Engineering a nanobody against a Halieaceae oxidoreductase

A phenylalanine on a surface loop marked the site on the target, an oxidoreductase from Halieaceae. Nearby helices contributed further aromatic rings, and charged side chains lay among them.

Target sequence: MTTVTPASGAPVQQRLIRDGAVVADDWLPPAEQTPGEGERRILTLAQWQAAGSPAGAAVQLETDDDPAALLDALPGLALVAVHFEAFTDGRGFSLARRLREAGFTGELRARGSLLPDQAHYLRRCGFNALEFSDPDRLAQARERLAVFSTDYQGAADQPLPLFRRRA

Starting nanobody sequence: QVQLQESGGGLVQAGGSLRLSCAASGTISSIIAEGWYRQAPGKERELVAGITTSGRTYYADSVKSRFTISRDNAKNTVYLQMNSLKPEDTAVYYCAALSAGEIFRTYWGQGTQVTVSS

All structures and outcomes here were computed, not measured in an assay. Numbering runs sequentially along each chain rather than by an antibody scheme, and residues belong to the binder unless assigned to the target.

The starting design, which served as the first lead, used all three binding loops (CDRs) and part of its framework. A33, L47 and Y58 gathered around the loop phenylalanine, target F87. CDR2 also engaged target D117, while CDR3 lay against target F93 and Y121.

1. E102Y and F104Y placed two tyrosines in CDR3. E102 had made a backbone hydrogen bond to target R97; F104 had made one to target S94 and rested against target F93, Y121 and C125. When both substitutions were introduced, predicted binding was essentially unchanged, and the lead stayed as it was. Y102 kept its bond and added packing on target R97. Y104 kept its packing partners and reached target G90 but lost its hydrogen bond, so gains and losses may have cancelled.

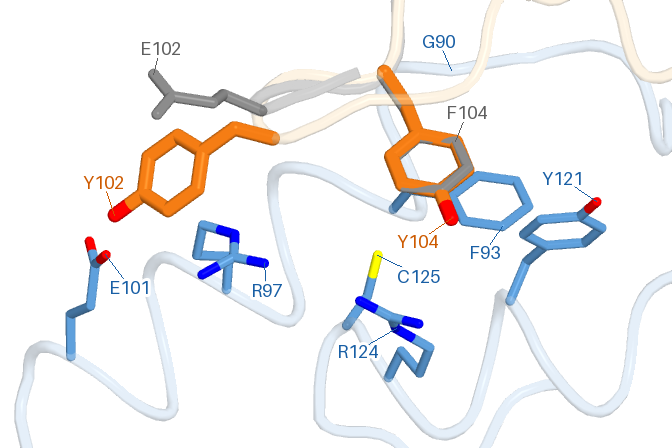
E102Y and F104Y near target F93, R97 and Y121, with old side chains in gray, new ones in orange and target residues in blue. Only one of the repeated predictions is pictured each time, with dashes for its possible hydrogen bonds; some don't hold up in repeat predictions, and the text doesn't count them.

2. L98T shortened a CDR3 residue lying against target T88 and F93, while F104W enlarged the ring beside target F93 and Y121. So modified, the binder was predicted to bind far less readily. It could not be placed reliably on the target. Lost leucine packing or crowding by tryptophan could each have been responsible.

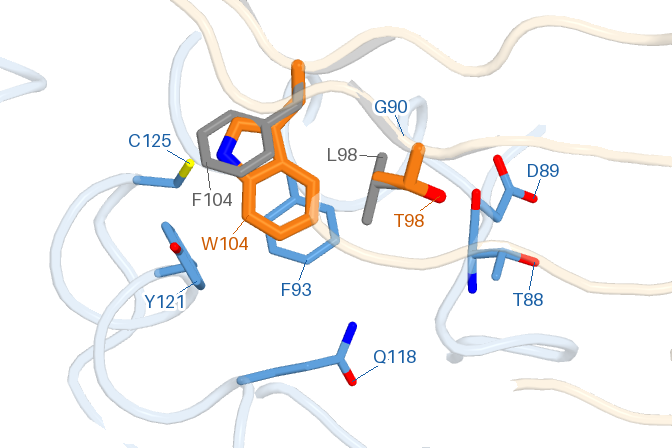
L98T and F104W, overlaid on the earlier pose, near target T88, F93 and Y121.

3. A33V added two methyl groups to the CDR1 alanine touching target F87. According to the structural model, it greatly decreased binding. No dependable complex emerged, perhaps because a branched side chain did not fit so close to the ring.

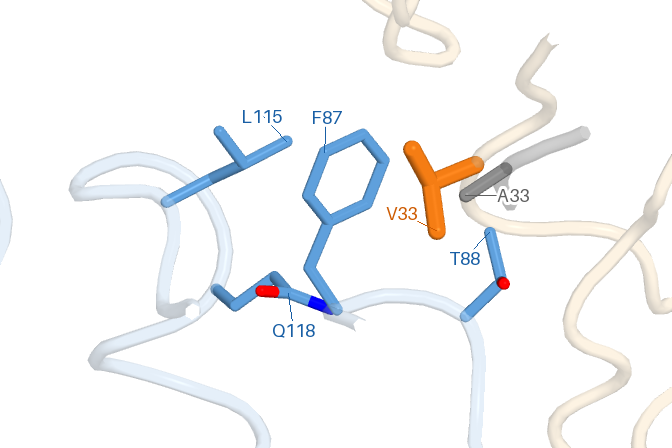
A33V beside target F87 and T88.

4. A33D put a charge beside target F87, and F104Q exchanged the ring against target F93, Y121 and C125 for an amide. When these entered the current lead, predicted binding was severely weakened. The binder's position became uncertain. Both substitutions put polar groups at hydrophobic contacts, where shedding water is probably costly, but their effects could not be separated.

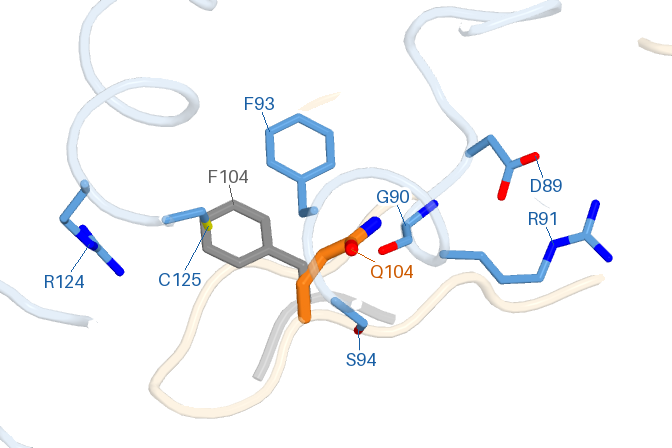
F104Q, overlaid on the earlier pose, near target F93, S94 and C125.

5. F104L alone replaced the same ring, next to target F93 and Y121, with an aliphatic side chain. The resulting binder was expected to bind far less readily. Its orientation was unresolved. Hydrophobicity was apparently insufficient here, and the reach and flat face of a six-membered ring seemed to matter.

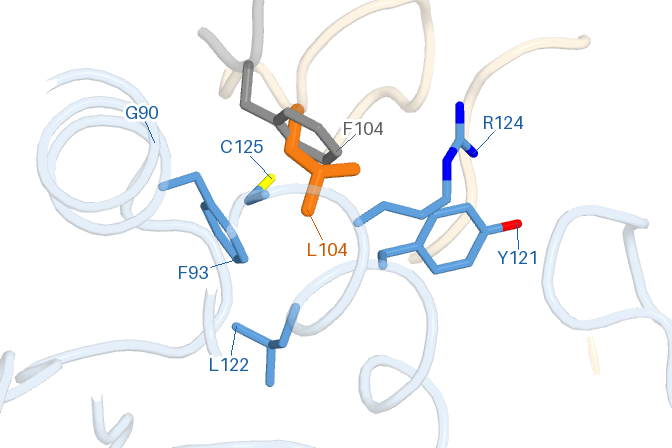
F104L among target F93, Y121 and C125.

6. S54D replaced a CDR2 serine hydrogen-bonded to target D117, and F104W again enlarged the ring touching target F93 and Y121. In the model, the pair sharply decreased binding. No trustworthy arrangement was found. Repulsion between the aspartates was plausible, as was excess bulk at position 104, although tryptophan was never tested alone.

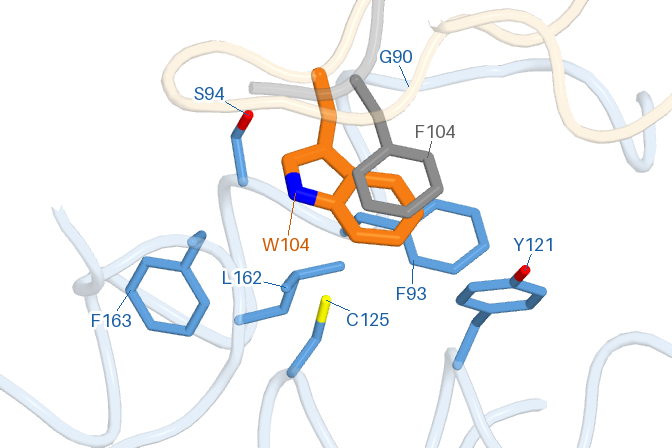
F104W near target F93, Y121 and C125.

7. G35T in CDR1 and G50S in CDR2 gave side chains to glycines that grazed target T88 and F87, respectively. When they were introduced, predicted binding was greatly weakened. The complex was no longer well defined. One or both glycines may have left room for the target loop or permitted a particular backbone shape.

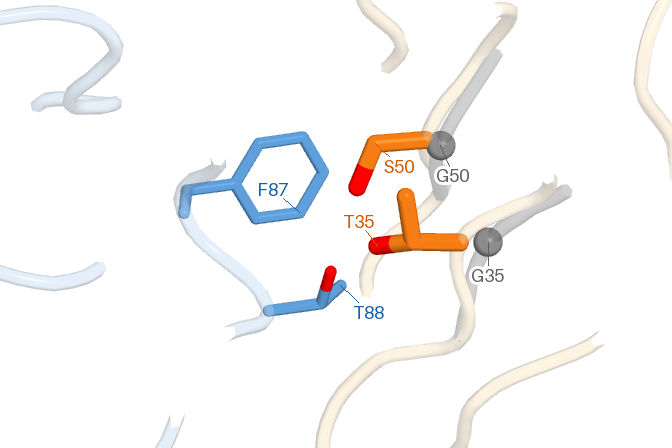
G35T and G50S, overlaid on the earlier pose, beside target F87 and T88.

8. I103L moved the branch point of a CDR3 side chain that only brushed target R97. With this substitution, the binder was predicted to bind much less readily. It found no convincing placement, a result that the slight original contact did not explain.

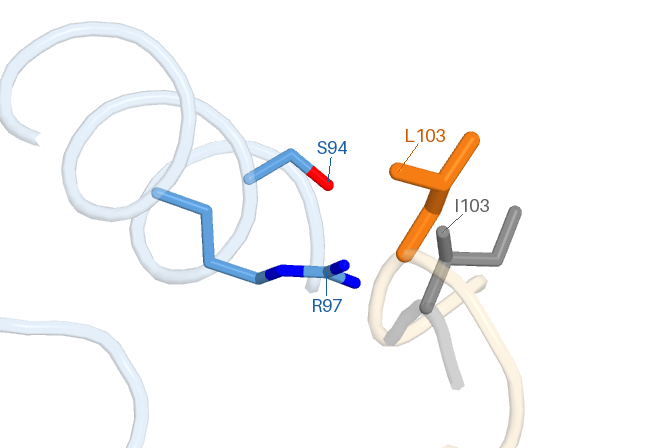
I103L near target S94 and R97.

9. A33S added a hydroxyl to the alanine resting on target F87. According to the model, it strongly decreased binding. The binding geometry could not be established. Taken with valine and aspartate, serine suggested that this position had little room for anything beyond a methyl group.

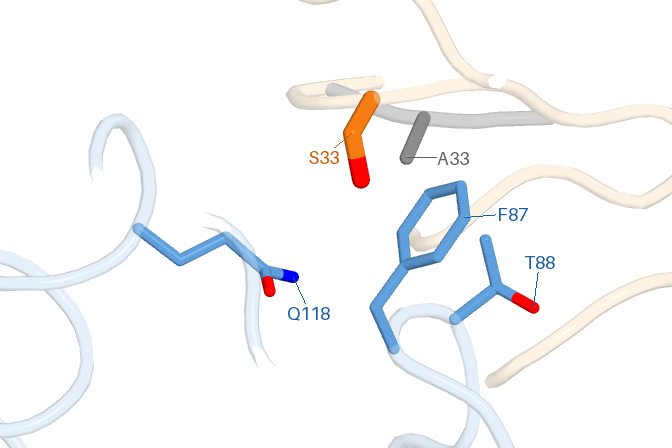
A33S beside target F87, T88 and Q118.

10. S54L exchanged the serine bonded to target D117 for leucine. When it was introduced, predicted binding improved, and this mutant became the current lead. L54 packed against target D117 in place of the hydrogen bond. Packing may have been worth more than a bond that competed with water, particularly as T52 and R56 had already offered that aspartate polar partners.

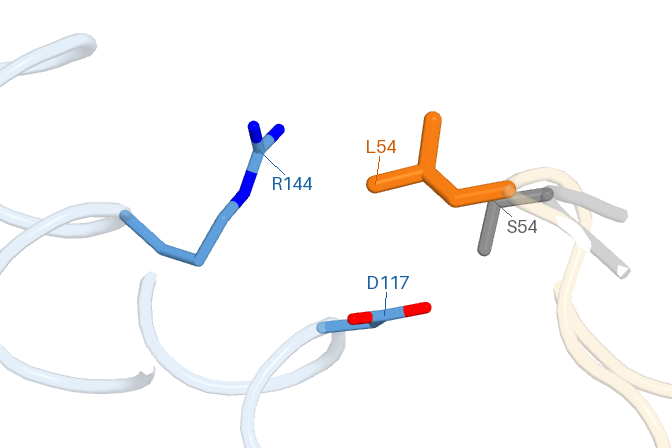
S54L near target D117 and R144.

11. T53N altered a CDR2 residue with no consistent target contact, and I103D put an acid where isoleucine had brushed target R97. The binder was now predicted to bind more readily, and both substitutions joined S54L in the current lead. D103 formed a salt bridge with target R97 and a backbone hydrogen bond to target S94, while N53 lightly touched target Y121. Charge pairing offered a plausible explanation, but neither substitution was isolated.

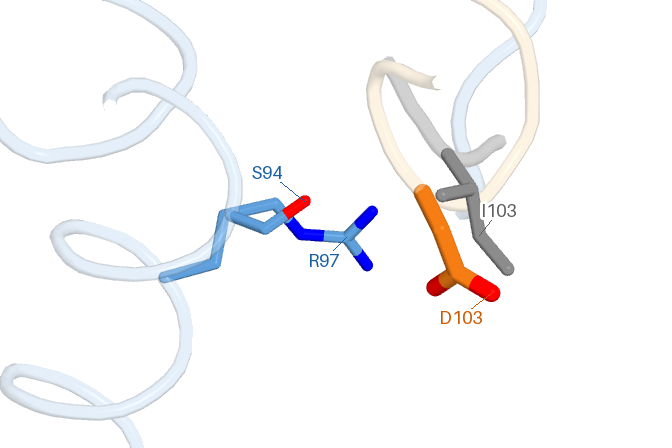
I103D beside target S94 and R97.

12. I51V trimmed a CDR2 residue in marginal contact with target F87. According to the model, binding was about the same, and the lead retained isoleucine. Valine made similarly faint contact, suggesting that the missing methyl group had contributed little.

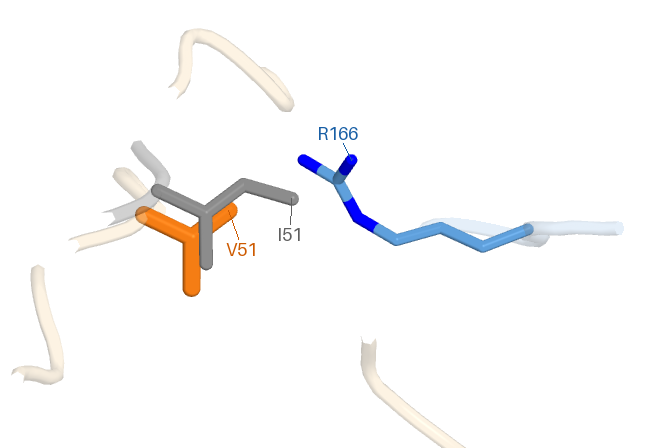
I51V shown with target R166.

13. In CDR3, A100K lengthened the residue against target Y121, and T106S removed a methyl from the threonine hydrogen-bonded to the backbone of target T88 and G90. When these entered the current lead, predicted binding was greatly weakened. Both new residues nevertheless kept those contacts. Elsewhere, R56 lost its packing on target L115 and P116, while Y58 gained contact with target L115. These modest rearrangements did not clearly explain so large a loss.

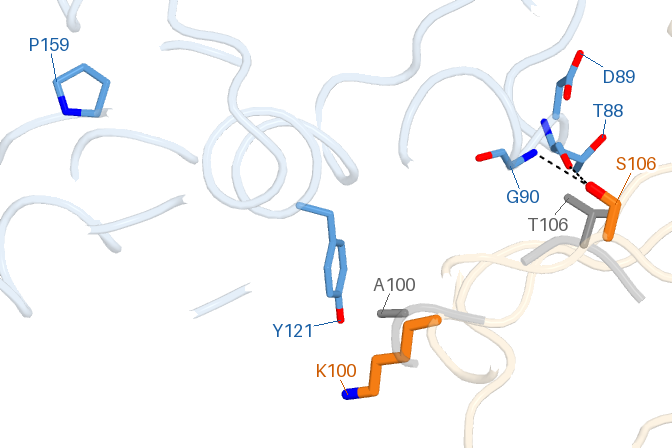
A100K and T106S near target T88, G90 and Y121.

14. L98F put an aromatic ring in place of the leucine against target T88 and F93. Carrying it, the binder was expected to bind far less readily. No reliable complex was obtained. The rigid phenyl ring was probably too large for the space beside the target loop.

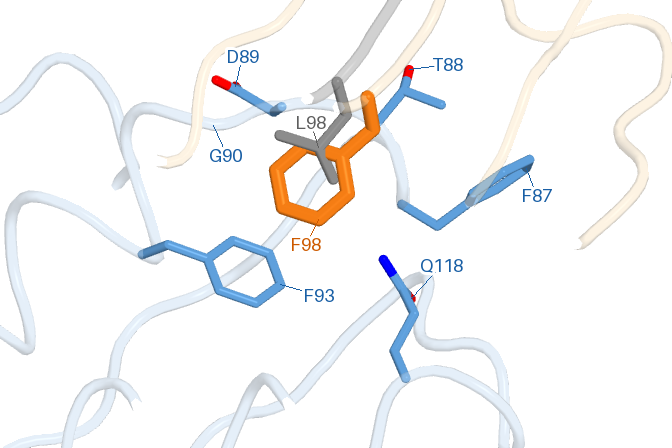
L98F near target T88, G90 and F93.

15. A100Y and G101Y enlarged adjacent CDR3 residues. A100 had rested on target Y121, whereas G101, initially bonded through its backbone to target R124, had no persistent contact in the current lead. According to the model, the pair decreased binding. Y100 touched target P161 instead of target Y121, Y101 found no regular partner, and D103 added packing on target S94. The new contacts may not have repaid the one lost, or the loop may have needed glycine's flexibility.

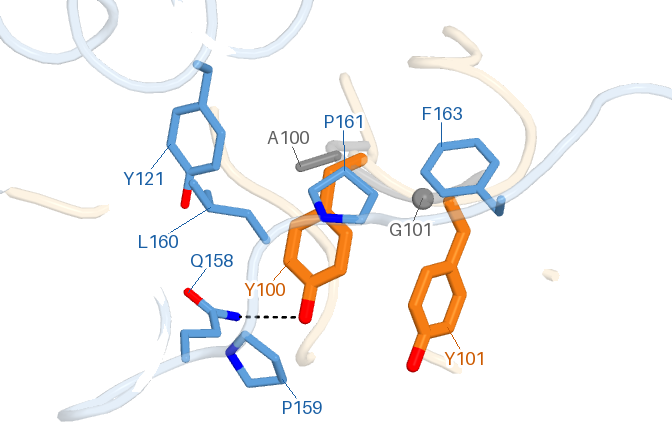
A100Y and G101Y near target Y121 and P161.

16. G101P constrained that same unengaged glycine, and T106F removed the hydroxyl from the residue bonded to the backbone of target T88 and G90. When both were introduced, predicted binding was severely weakened. The model could not settle on a placement. Proline may have distorted CDR3, and phenylalanine may have added bulk while sacrificing hydrogen bonds.

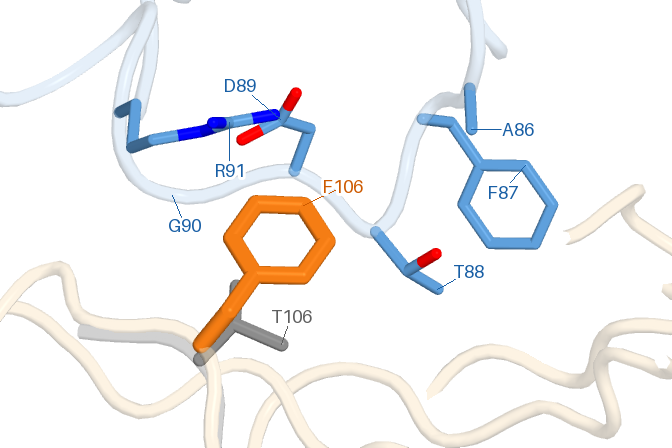
T106F, overlaid on the earlier pose, near target T88, D89 and G90.

17. I32M replaced the CDR1 isoleucine against target Y121, and L98H replaced the leucine against target T88 and F93. The binder was now predicted to bind more readily, and both substitutions were kept. M32 reached target F93 as well as Y121, while H98 hydrogen-bonded to the backbone of target T88 and G90 and packed on target D89 and G90. The binder also shifted: A33 moved from target F87 to T88, Y37 traded target A86 and T88 for a hydrogen bond to target D89, and E44 approached the like-charged target D64. Histidine, longer than threonine and more polar than phenylalanine, may have suited the loop backbone while flexible methionine took over contact with target F93. Neither could be credited alone.

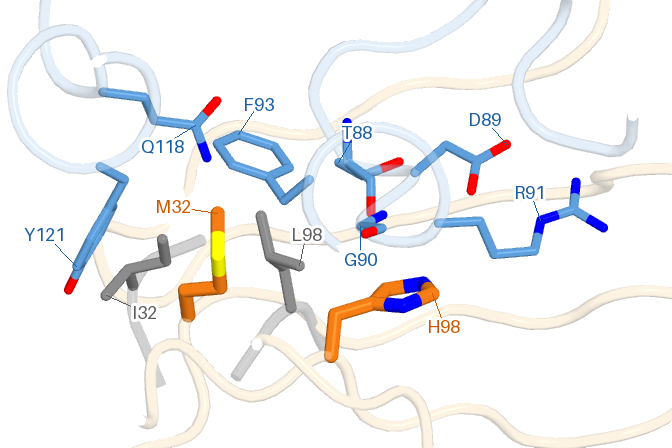
I32M and L98H among target T88, G90, F93 and Y121.

The best design carried I32M, T53N, S54L, L98H and I103D. It was predicted to bind far better than the starting nanobody, and its interface was modelled with confidence.

Final sequence: QVQLQESGGGLVQAGGSLRLSCAASGTISSIMAEGWYRQAPGKERELVAGITNLGRTYYADSVKSRFTISRDNAKNTVYLQMNSLKPEDTAVYYCAAHSAGEDFRTYWGQGTQVTVSS

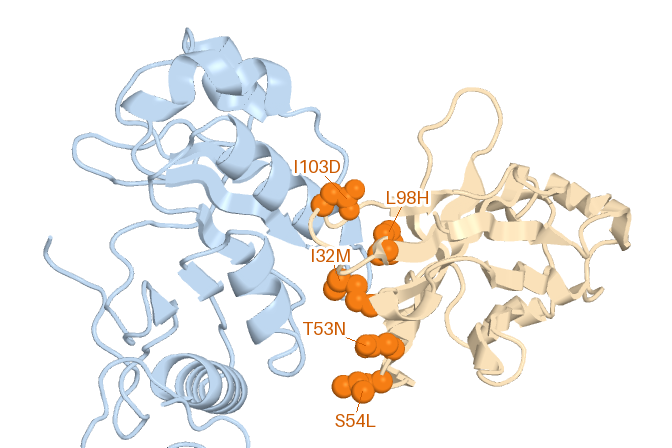
The whole final complex, with the target in pale blue, the binder in pale orange and side chains that differ from the start as orange spheres.

Against the target's helices, the predictions favored a six-membered aromatic ring at binder position 104, meeting target F93, Y121 and C125, supported by methionine at 32 and a small alanine at 100. Along target T88 to G90, they favored hydrogen-bonding side chains, finally H98 and Y37. T52, R56 and Y58 surrounded target F87, with R56 also forming a salt bridge to target D117. Leucine at 54 was preferred to serine, and N53 and D103 were favored as a pair, although of these three only N53, bonded to target Y121, retained a clear contact in the final complex.

The predictions disfavored enlarging A33, placing leucine at 103 or 104, and placing phenylalanine at 98. They also disfavored paired substitutions that included tryptophan or glutamine at 104, filled in G35 and G50, enlarged A100 or G101, or replaced T106, though individual blame there remained uncertain.